Mutating a minibinder against an Edwardsiella DUF3168 protein

The target is a DUF3168 domain-containing protein from Edwardsiella, or possibly one domain of it.

Target sequence: MIELAIKTSLERITGMAVYPLLLPPDVMTGITYQRISDPAIETGLVRTRLVEGRFQVTFYVVDMFTRLVTMDRDVWSVWQGIVHSSLEGYDVQFIERAGLQDGQEILNNGSIVYSRRRDYLITFSE

Starting binder sequence: GESSDLEILKIIFNEAVKALPINSDDQEELEELIKKAKSIKDMEPVFNKIIYFLDKTQFKALIKLLKKI

Computed backbone of the complex, before any changes:
């Protein structure tokens, strides 16, 4: 499944732990991924298995907001070069970056958890 | 029906092939595959060959044309 390739790529680029859906209860830093949708690409009469999958990737850091910006940039610097080629062994046609939503949460101890949510549109065969 | 749909697809794919930044041998190979196609199913492998030469803008343009038929 492409999710394993996404997870592995994010781990390799950032050095962060990567989790499906949510961070574990005791974890305040890391990266999450989630498939939001995967509509088939309508190609009229020509049948294909192509989908445009929307994957939401959220970066989490404590206090060091610049670390968040760096991770986001590092991921895109690698993924924007993937055109008709491999994402960790998974064949991909295009990756587009969409959506950006930053957030913050102040913890009881006064530390701040910063988050950055990015949507990626990935064209691949399902 | 399907016979006229196939001819429309051949026109679209031939136009796409002419615009590809490929050498003449690859272009002739694609054009021959299009010419020999006897059904819409025969066009599926041609589509797969064409898209590997397209940038994102060209890909979206081709998809948009295919949706109209």
């Amino acid at each position: 499944m492409i999710e394993l390739a996404i997870k592995t790529s994010l781990e390799r680029i950032t050095g962060m732990a990567v989790y499906p859906l949510l961070l574990p209860p005791d974890v305040m830093t890391g990266i999450t991924y989630q498939r939001i949708s995967d509509p088939a690409i309508e190609t009229g009469l020509v049948r294909t298995r192509l989908v445009e999958g929307r994957f939401q990737v959220t970066f989490y850091v404590v206090d060091m907001f610049t670390r968040l910006v760096t991770m986001d940039r590092d991921v895109w610097s690698v993924w924007q070069g993937i055109v008709h080629s491999s994402l960790e062994g998974y064949d991909v046609q295009f990756i587009e970056r969409a959506g950006l939503q930053d957030g913050q949460e102040i913890l009881n101890n006064g530390s701040i958890v910063y988050s950055r949510r990015r949507d990626y549109l990935i064209t691949f065969s399902e | 029906g399907e016979s006229s749909d196939l001819e429309i697809l051949k026109i679209i794919f031939n136009e796409a092939v002419k615009a590809l930044p490929i050498n003449s041998d690859d272009q002739e190979e694609l054009e021959e595959l299009i010419k020999k196609a006897k059904s819409i199913k025969d066009m599926e492998p041609v589509f797969n060959k064409i898209i590997y030469f397209l940038d994102k803008t060209q890909f979206k343009a081709l998809i948009k044309l295919l949706k109209k038929i």

All structures and changes in binding described here are computer predictions, not laboratory measurements.

1. The variant combines D5E and F13Y in the binder's first helix, where Asp5 rests against target Leu45 and Phe13 grazes target Val46. The modelled interface holds steady, so the starting design remains the running best. Both replacements keep the same contacts, as might be expected of conservative mutations.

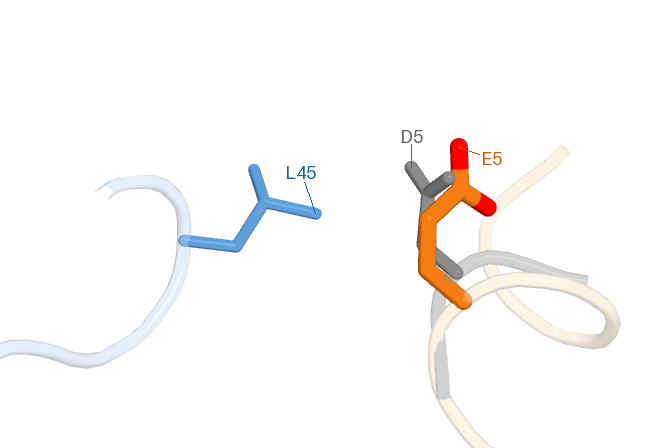
D5E beside target Leu45, with the old side chain gray, the new one orange and target residues blue. Dashes in these pictures mark polar contacts in a single prediction; some don't hold up in repeat predictions, and the text doesn't count them.

2. K60L and I63Y alter the fourth helix, where Lys60 forms a salt bridge with target Glu96 and Ile63 lies against target Ile41. The modelled interface deteriorates sharply, and the pair is dropped. No reliable binding mode emerges. Either the lost positive charge or the bulkier ring could be responsible.

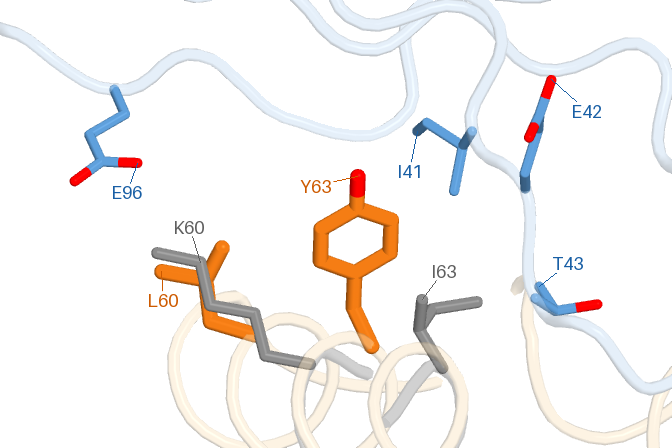
K60L and I63Y with target Ile41, Glu42, Thr43 and Glu96.

3. D55S changes a binder loop residue that only brushes target Phe94. With the modelled interface essentially unchanged, the running best stays. Serine makes the same glancing contact, suggesting that the negative charge matters little here.

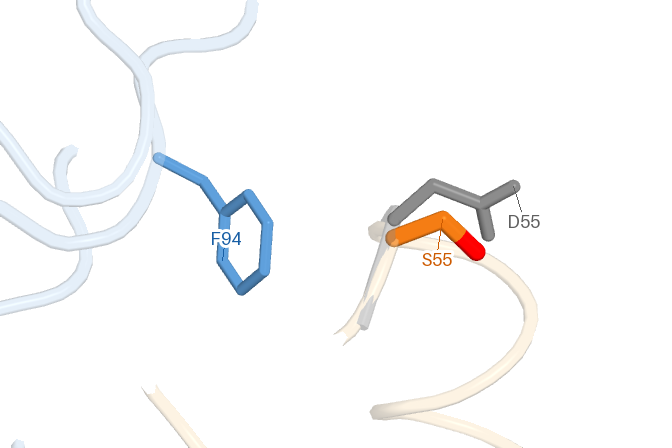
D55S near target Phe94.

4. F59E replaces a fourth-helix ring nestled among target Ile41, Leu50, Phe94 and Thr123. The modelled interface deteriorates badly, and the mutation is rejected. The binder can no longer be placed with confidence, probably because a carboxylate is costly to bury in this largely nonpolar patch.

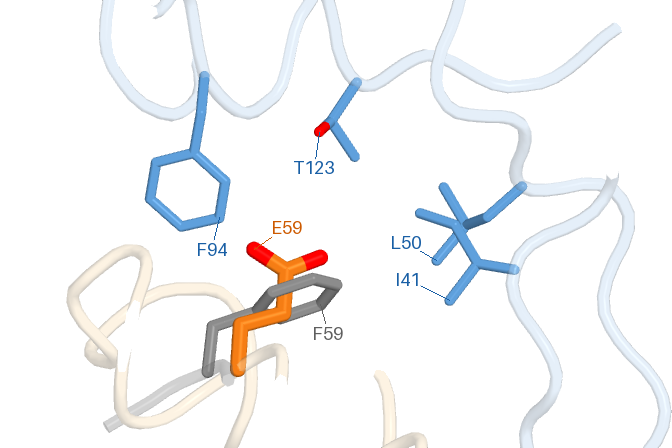
F59E, laid onto the earlier pose, with target Ile41, Leu50, Phe94 and Thr123.

5. K56R accompanies F59D in the fourth helix. Lys56 lies along target Phe94 and Glu96, and Phe59 occupies the patch just described. Severe deterioration of the modelled interface rules the pair out. The pose is uncertain, and an acid at position 59 is the likely cause given variant 4, though arginine's effect cannot be separated.

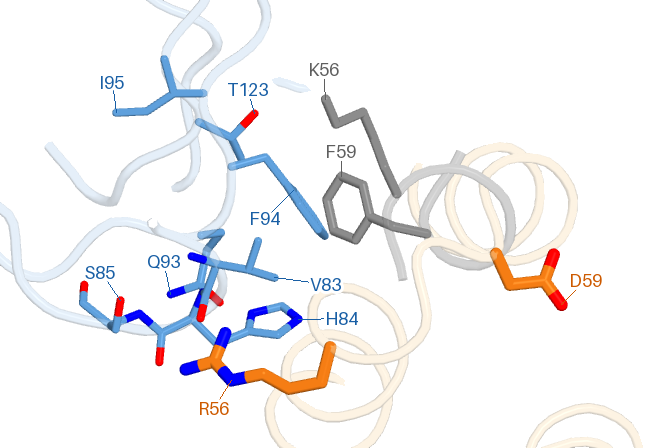
K56R and F59D, laid onto the earlier pose, with target residues including Gln93, Phe94, Ile95 and Thr123.

6. F47I mutates a third-helix residue that spans target Thr43, Val46, Thr48 and Leu50. The modelled interface deteriorates greatly, so Phe47 stays. No dependable pose is found. Isoleucine is also hydrophobic, but its shorter, branched shape presumably cannot cover the same surface as a flat ring.

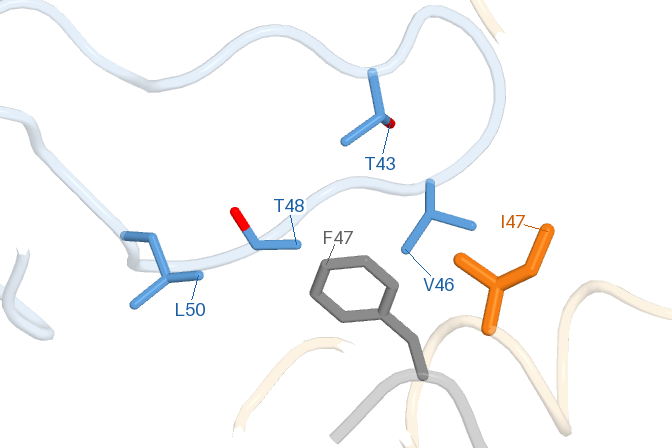
F47I with target Thr43, Val46, Thr48 and Leu50.

7. L66D sits late in the fourth helix, where leucine leans on target Thr43. The variant is discarded after a steep deterioration in the modelled interface. Its placement is unreliable. Aspartate removes nonpolar contact and may also weaken the binder's own helix.

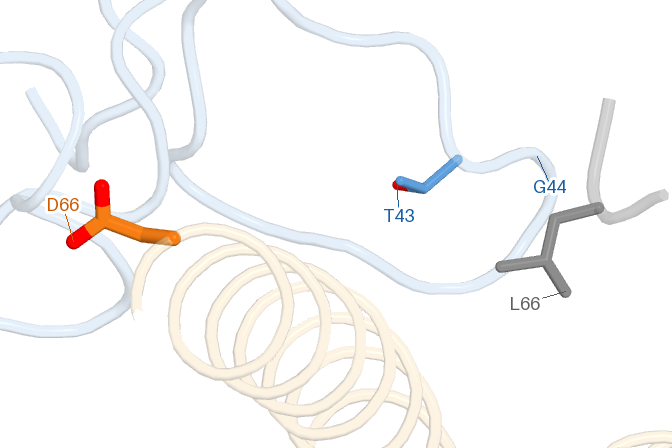
L66D, laid onto the earlier pose, with target Thr43 and Gly44.

8. K56L, on its own, replaces the fourth-helix lysine that lies along target Phe94 and Glu96. The modelled interface improves, making this the running best. Leucine touches the same residues. It likely suits the face of Phe94 better, offering a nonpolar surface without a charge that needs water.

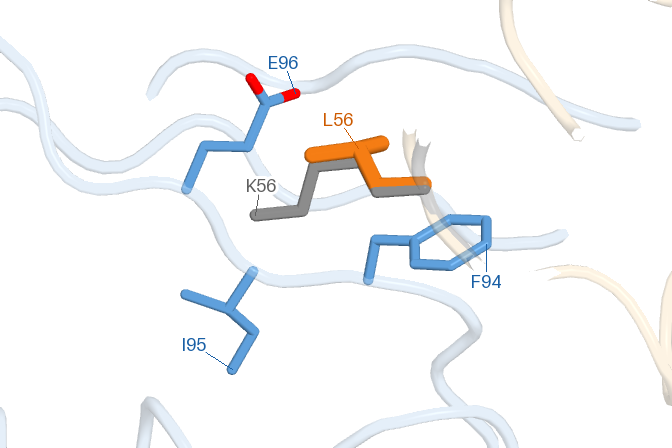
K56L with target Phe94, Ile95 and Glu96.

9. L9M and L54K come together. In the first helix Leu9 contacts target Val46, while loop residue Leu54 hydrogen-bonds through its backbone to target His84. The modelled interface deteriorates drastically, and neither is kept. The prediction settles on no clear pose. Lysine may disturb a loop that needs a nonpolar side chain, but methionine at position 9 could also contribute.

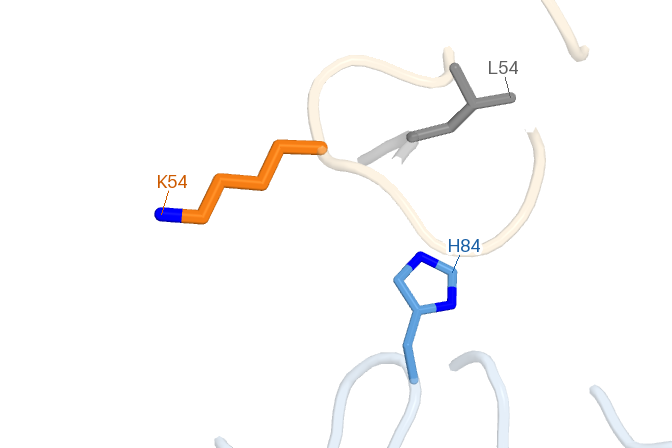
L54K, laid onto the earlier pose, beside target His84.

10. I40L changes a third-helix contact with target Leu45, and L56F changes the leucine against target Phe94 and Glu96. Here the modelled interface deteriorates, leaving the running best in place. Leu40 scarcely reaches Leu45. Phe56 keeps its neighbours, but binder Lys60 loses its salt bridge to Glu96. Looser packing or crowding by the ring could explain the result.

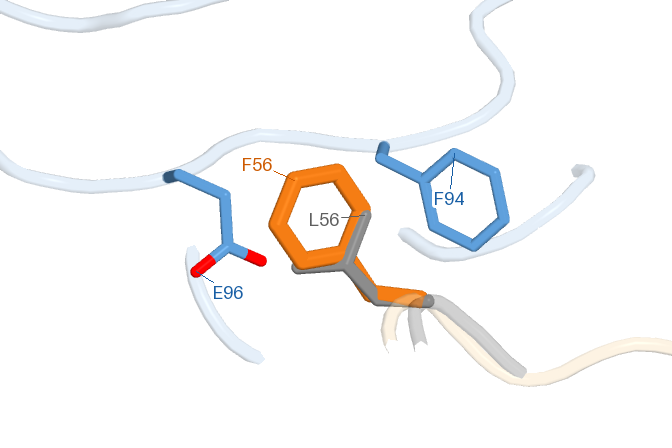
L56F with target Phe94 and Glu96.

11. D5L alters the first-helix contact with target Leu45, while E44D shortens a third-helix residue lying against target Arg47. The modelled interface comes out about level, and the pair is not adopted. Leu5 still meets Leu45. Asp44 adds contact with target Val46 and a hydrogen bond to the Arg47 backbone, and binder Asn48 bonds to that backbone and to target Thr48. These gains may be offset as binder Phe47 loses target Leu50 and binder Phe59 loses target Thr123.

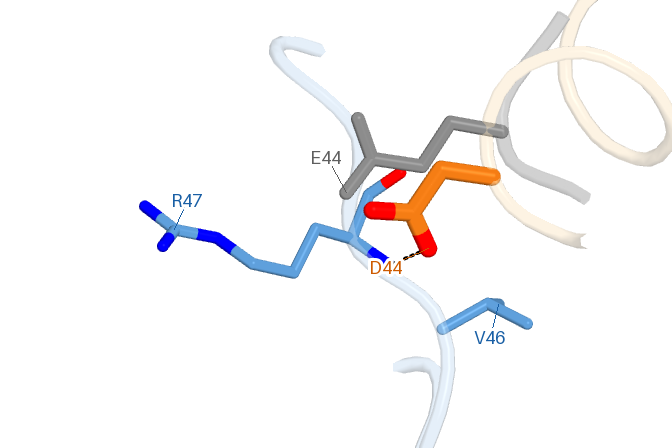
E44D with target Val46 and Arg47.

12. E44W puts tryptophan in place of the same glutamate beside target Arg47. The modelled interface deteriorates heavily, and the mutation is set aside. Trp44 touches target Val46 and Arg47, but binder Asp5, Leu9 and Phe47 lose their contacts with target Leu45, Val46 and Thr43, respectively. The large ring seems to pry this target loop away from the binder.

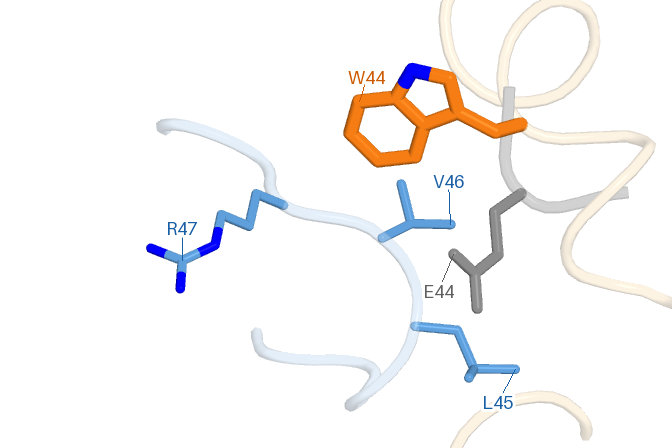
E44W, with the old binder laid onto the new pose, near target Leu45, Val46 and Arg47.

13. F59V returns to the fourth-helix ring among target Ile41, Leu50, Phe94 and Thr123. A large deterioration in the modelled interface keeps Phe59 in place. Valine reaches only Phe94, and binder Phe47 loses Leu50, although binder Ile63 and Lys67 now touch target Thr43. The patch apparently needs bulk as well as hydrophobicity.

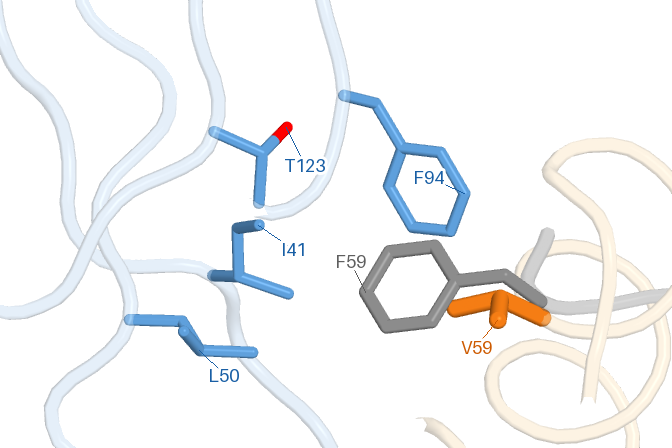
F59V with target Ile41, Leu50, Phe94 and Thr123.

14. L54M changes the loop residue whose backbone bonds to target His84. The modelled interface improves, and Met54 joins Leu56 in the running best. The hydrogen bond persists and no new contact appears, so the contacts do not explain the gain.

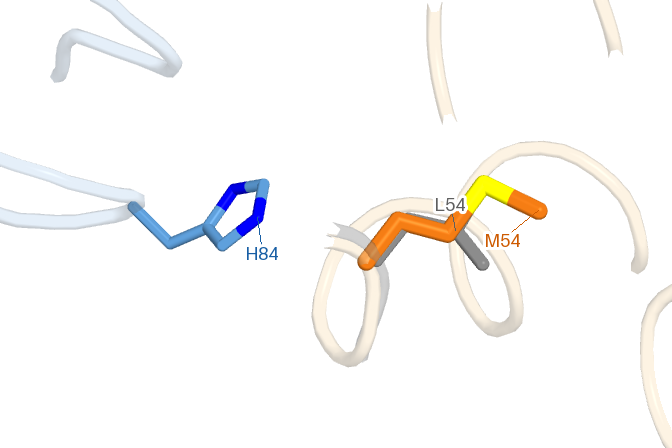
L54M beside target His84.

15. D5Y places a ring where the first helix meets target Leu45. The modelled interface deteriorates, so Asp5 is retained. Tyr5 still touches Leu45, binder Glu44 gains a hydrogen bond to the target Arg47 backbone, and binder Lys67 gains a salt bridge with target Glu42. Nothing in these contacts accounts for the decline.

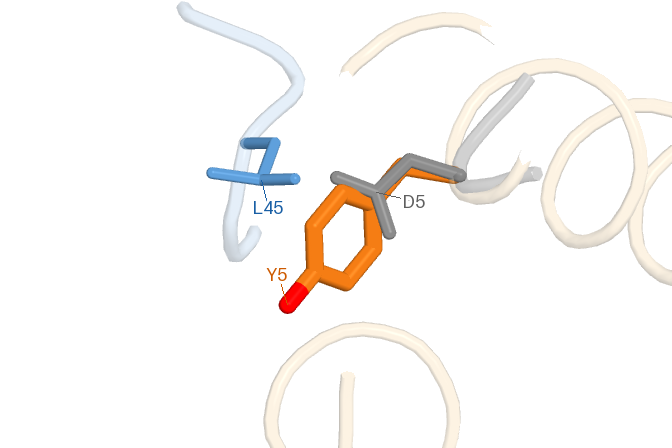
D5Y beside target Leu45.

16. L56S and I63E mutate fourth-helix residues that cover target Phe94 and Glu96, and target Ile41, respectively. The modelled interface deteriorates dramatically, and both are dropped. No trustworthy pose remains. Each mutation trades a nonpolar contact for a polar group, so either could be at fault.

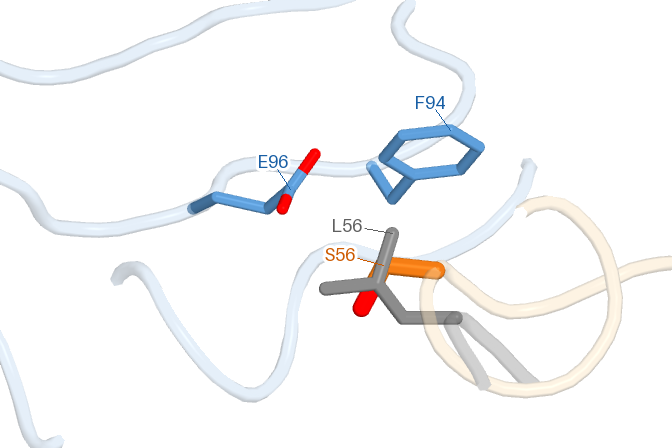
L56S with target Phe94 and Glu96.

17. E44T and Y52R both fall in the third helix. Glu44 lies against target Arg47, while Tyr52 touches target His84 and Gln93 and hydrogen-bonds to the latter. The modelled interface improves, and the pair enters the running best. Thr44 bonds to the Arg47 backbone. Arg52 stays against His84, bonds to its backbone and forms a salt bridge with target Asp91. Binder Phe13 also settles against target Val46, and binder Ile51 against Gln93. The new polar pairings plausibly help, but neither mutation can be credited alone.

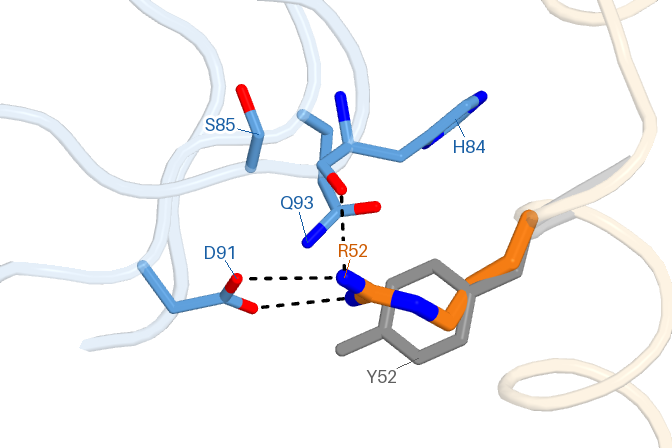
Y52R with target His84, Ser85, Asp91 and Gln93.

The best design overall carries E44T, Y52R, L54M and K56L. Its modelled interface is confidently predicted and greatly improved over the start.

Final binder sequence: GESSDLEILKIIFNEAVKALPINSDDQEELEELIKKAKSIKDMTPVFNKIIRFMDLTQFKALIKLLKKI

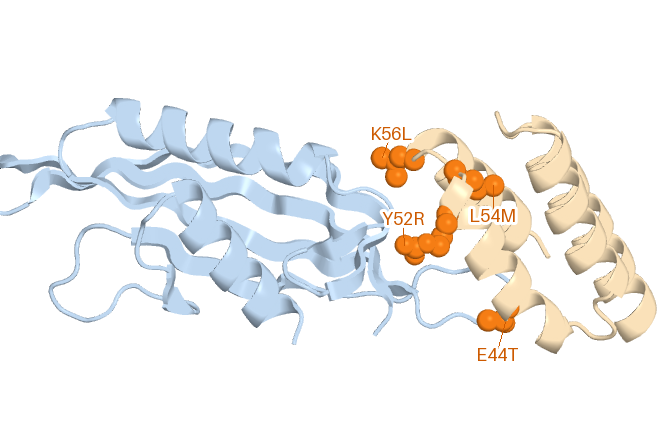
The final complex, with the target pale blue, the binder pale orange and the mutated side chains as orange spheres.

The predictions favor a binder that holds this target with aromatic rings at positions 47 and 59. Phe47 covers target Thr43, Val46, Thr48 and Leu50, while Phe59 covers target Ile41, Leu50, Phe94 and Thr123. Around them, leucine is preferred at position 56 against target Phe94 and at 66 against target Thr43, and methionine at 54, whose backbone bonds to target His84. Binder Leu9, Ile40, Lys60 and Ile63 are reasonable to keep, although each was changed only alongside another mutation.

Among the polar contacts, the predictions favor a small hydrogen-bonding residue at position 44, by the target Arg47 backbone, together with arginine at 52, facing target Asp91. Binder position 55 tolerates serine. They disfavor smaller side chains at 47 or 59, acids at 59 or 66, tryptophan at 44 and tyrosine at 5, even where a mutation brings extra contacts.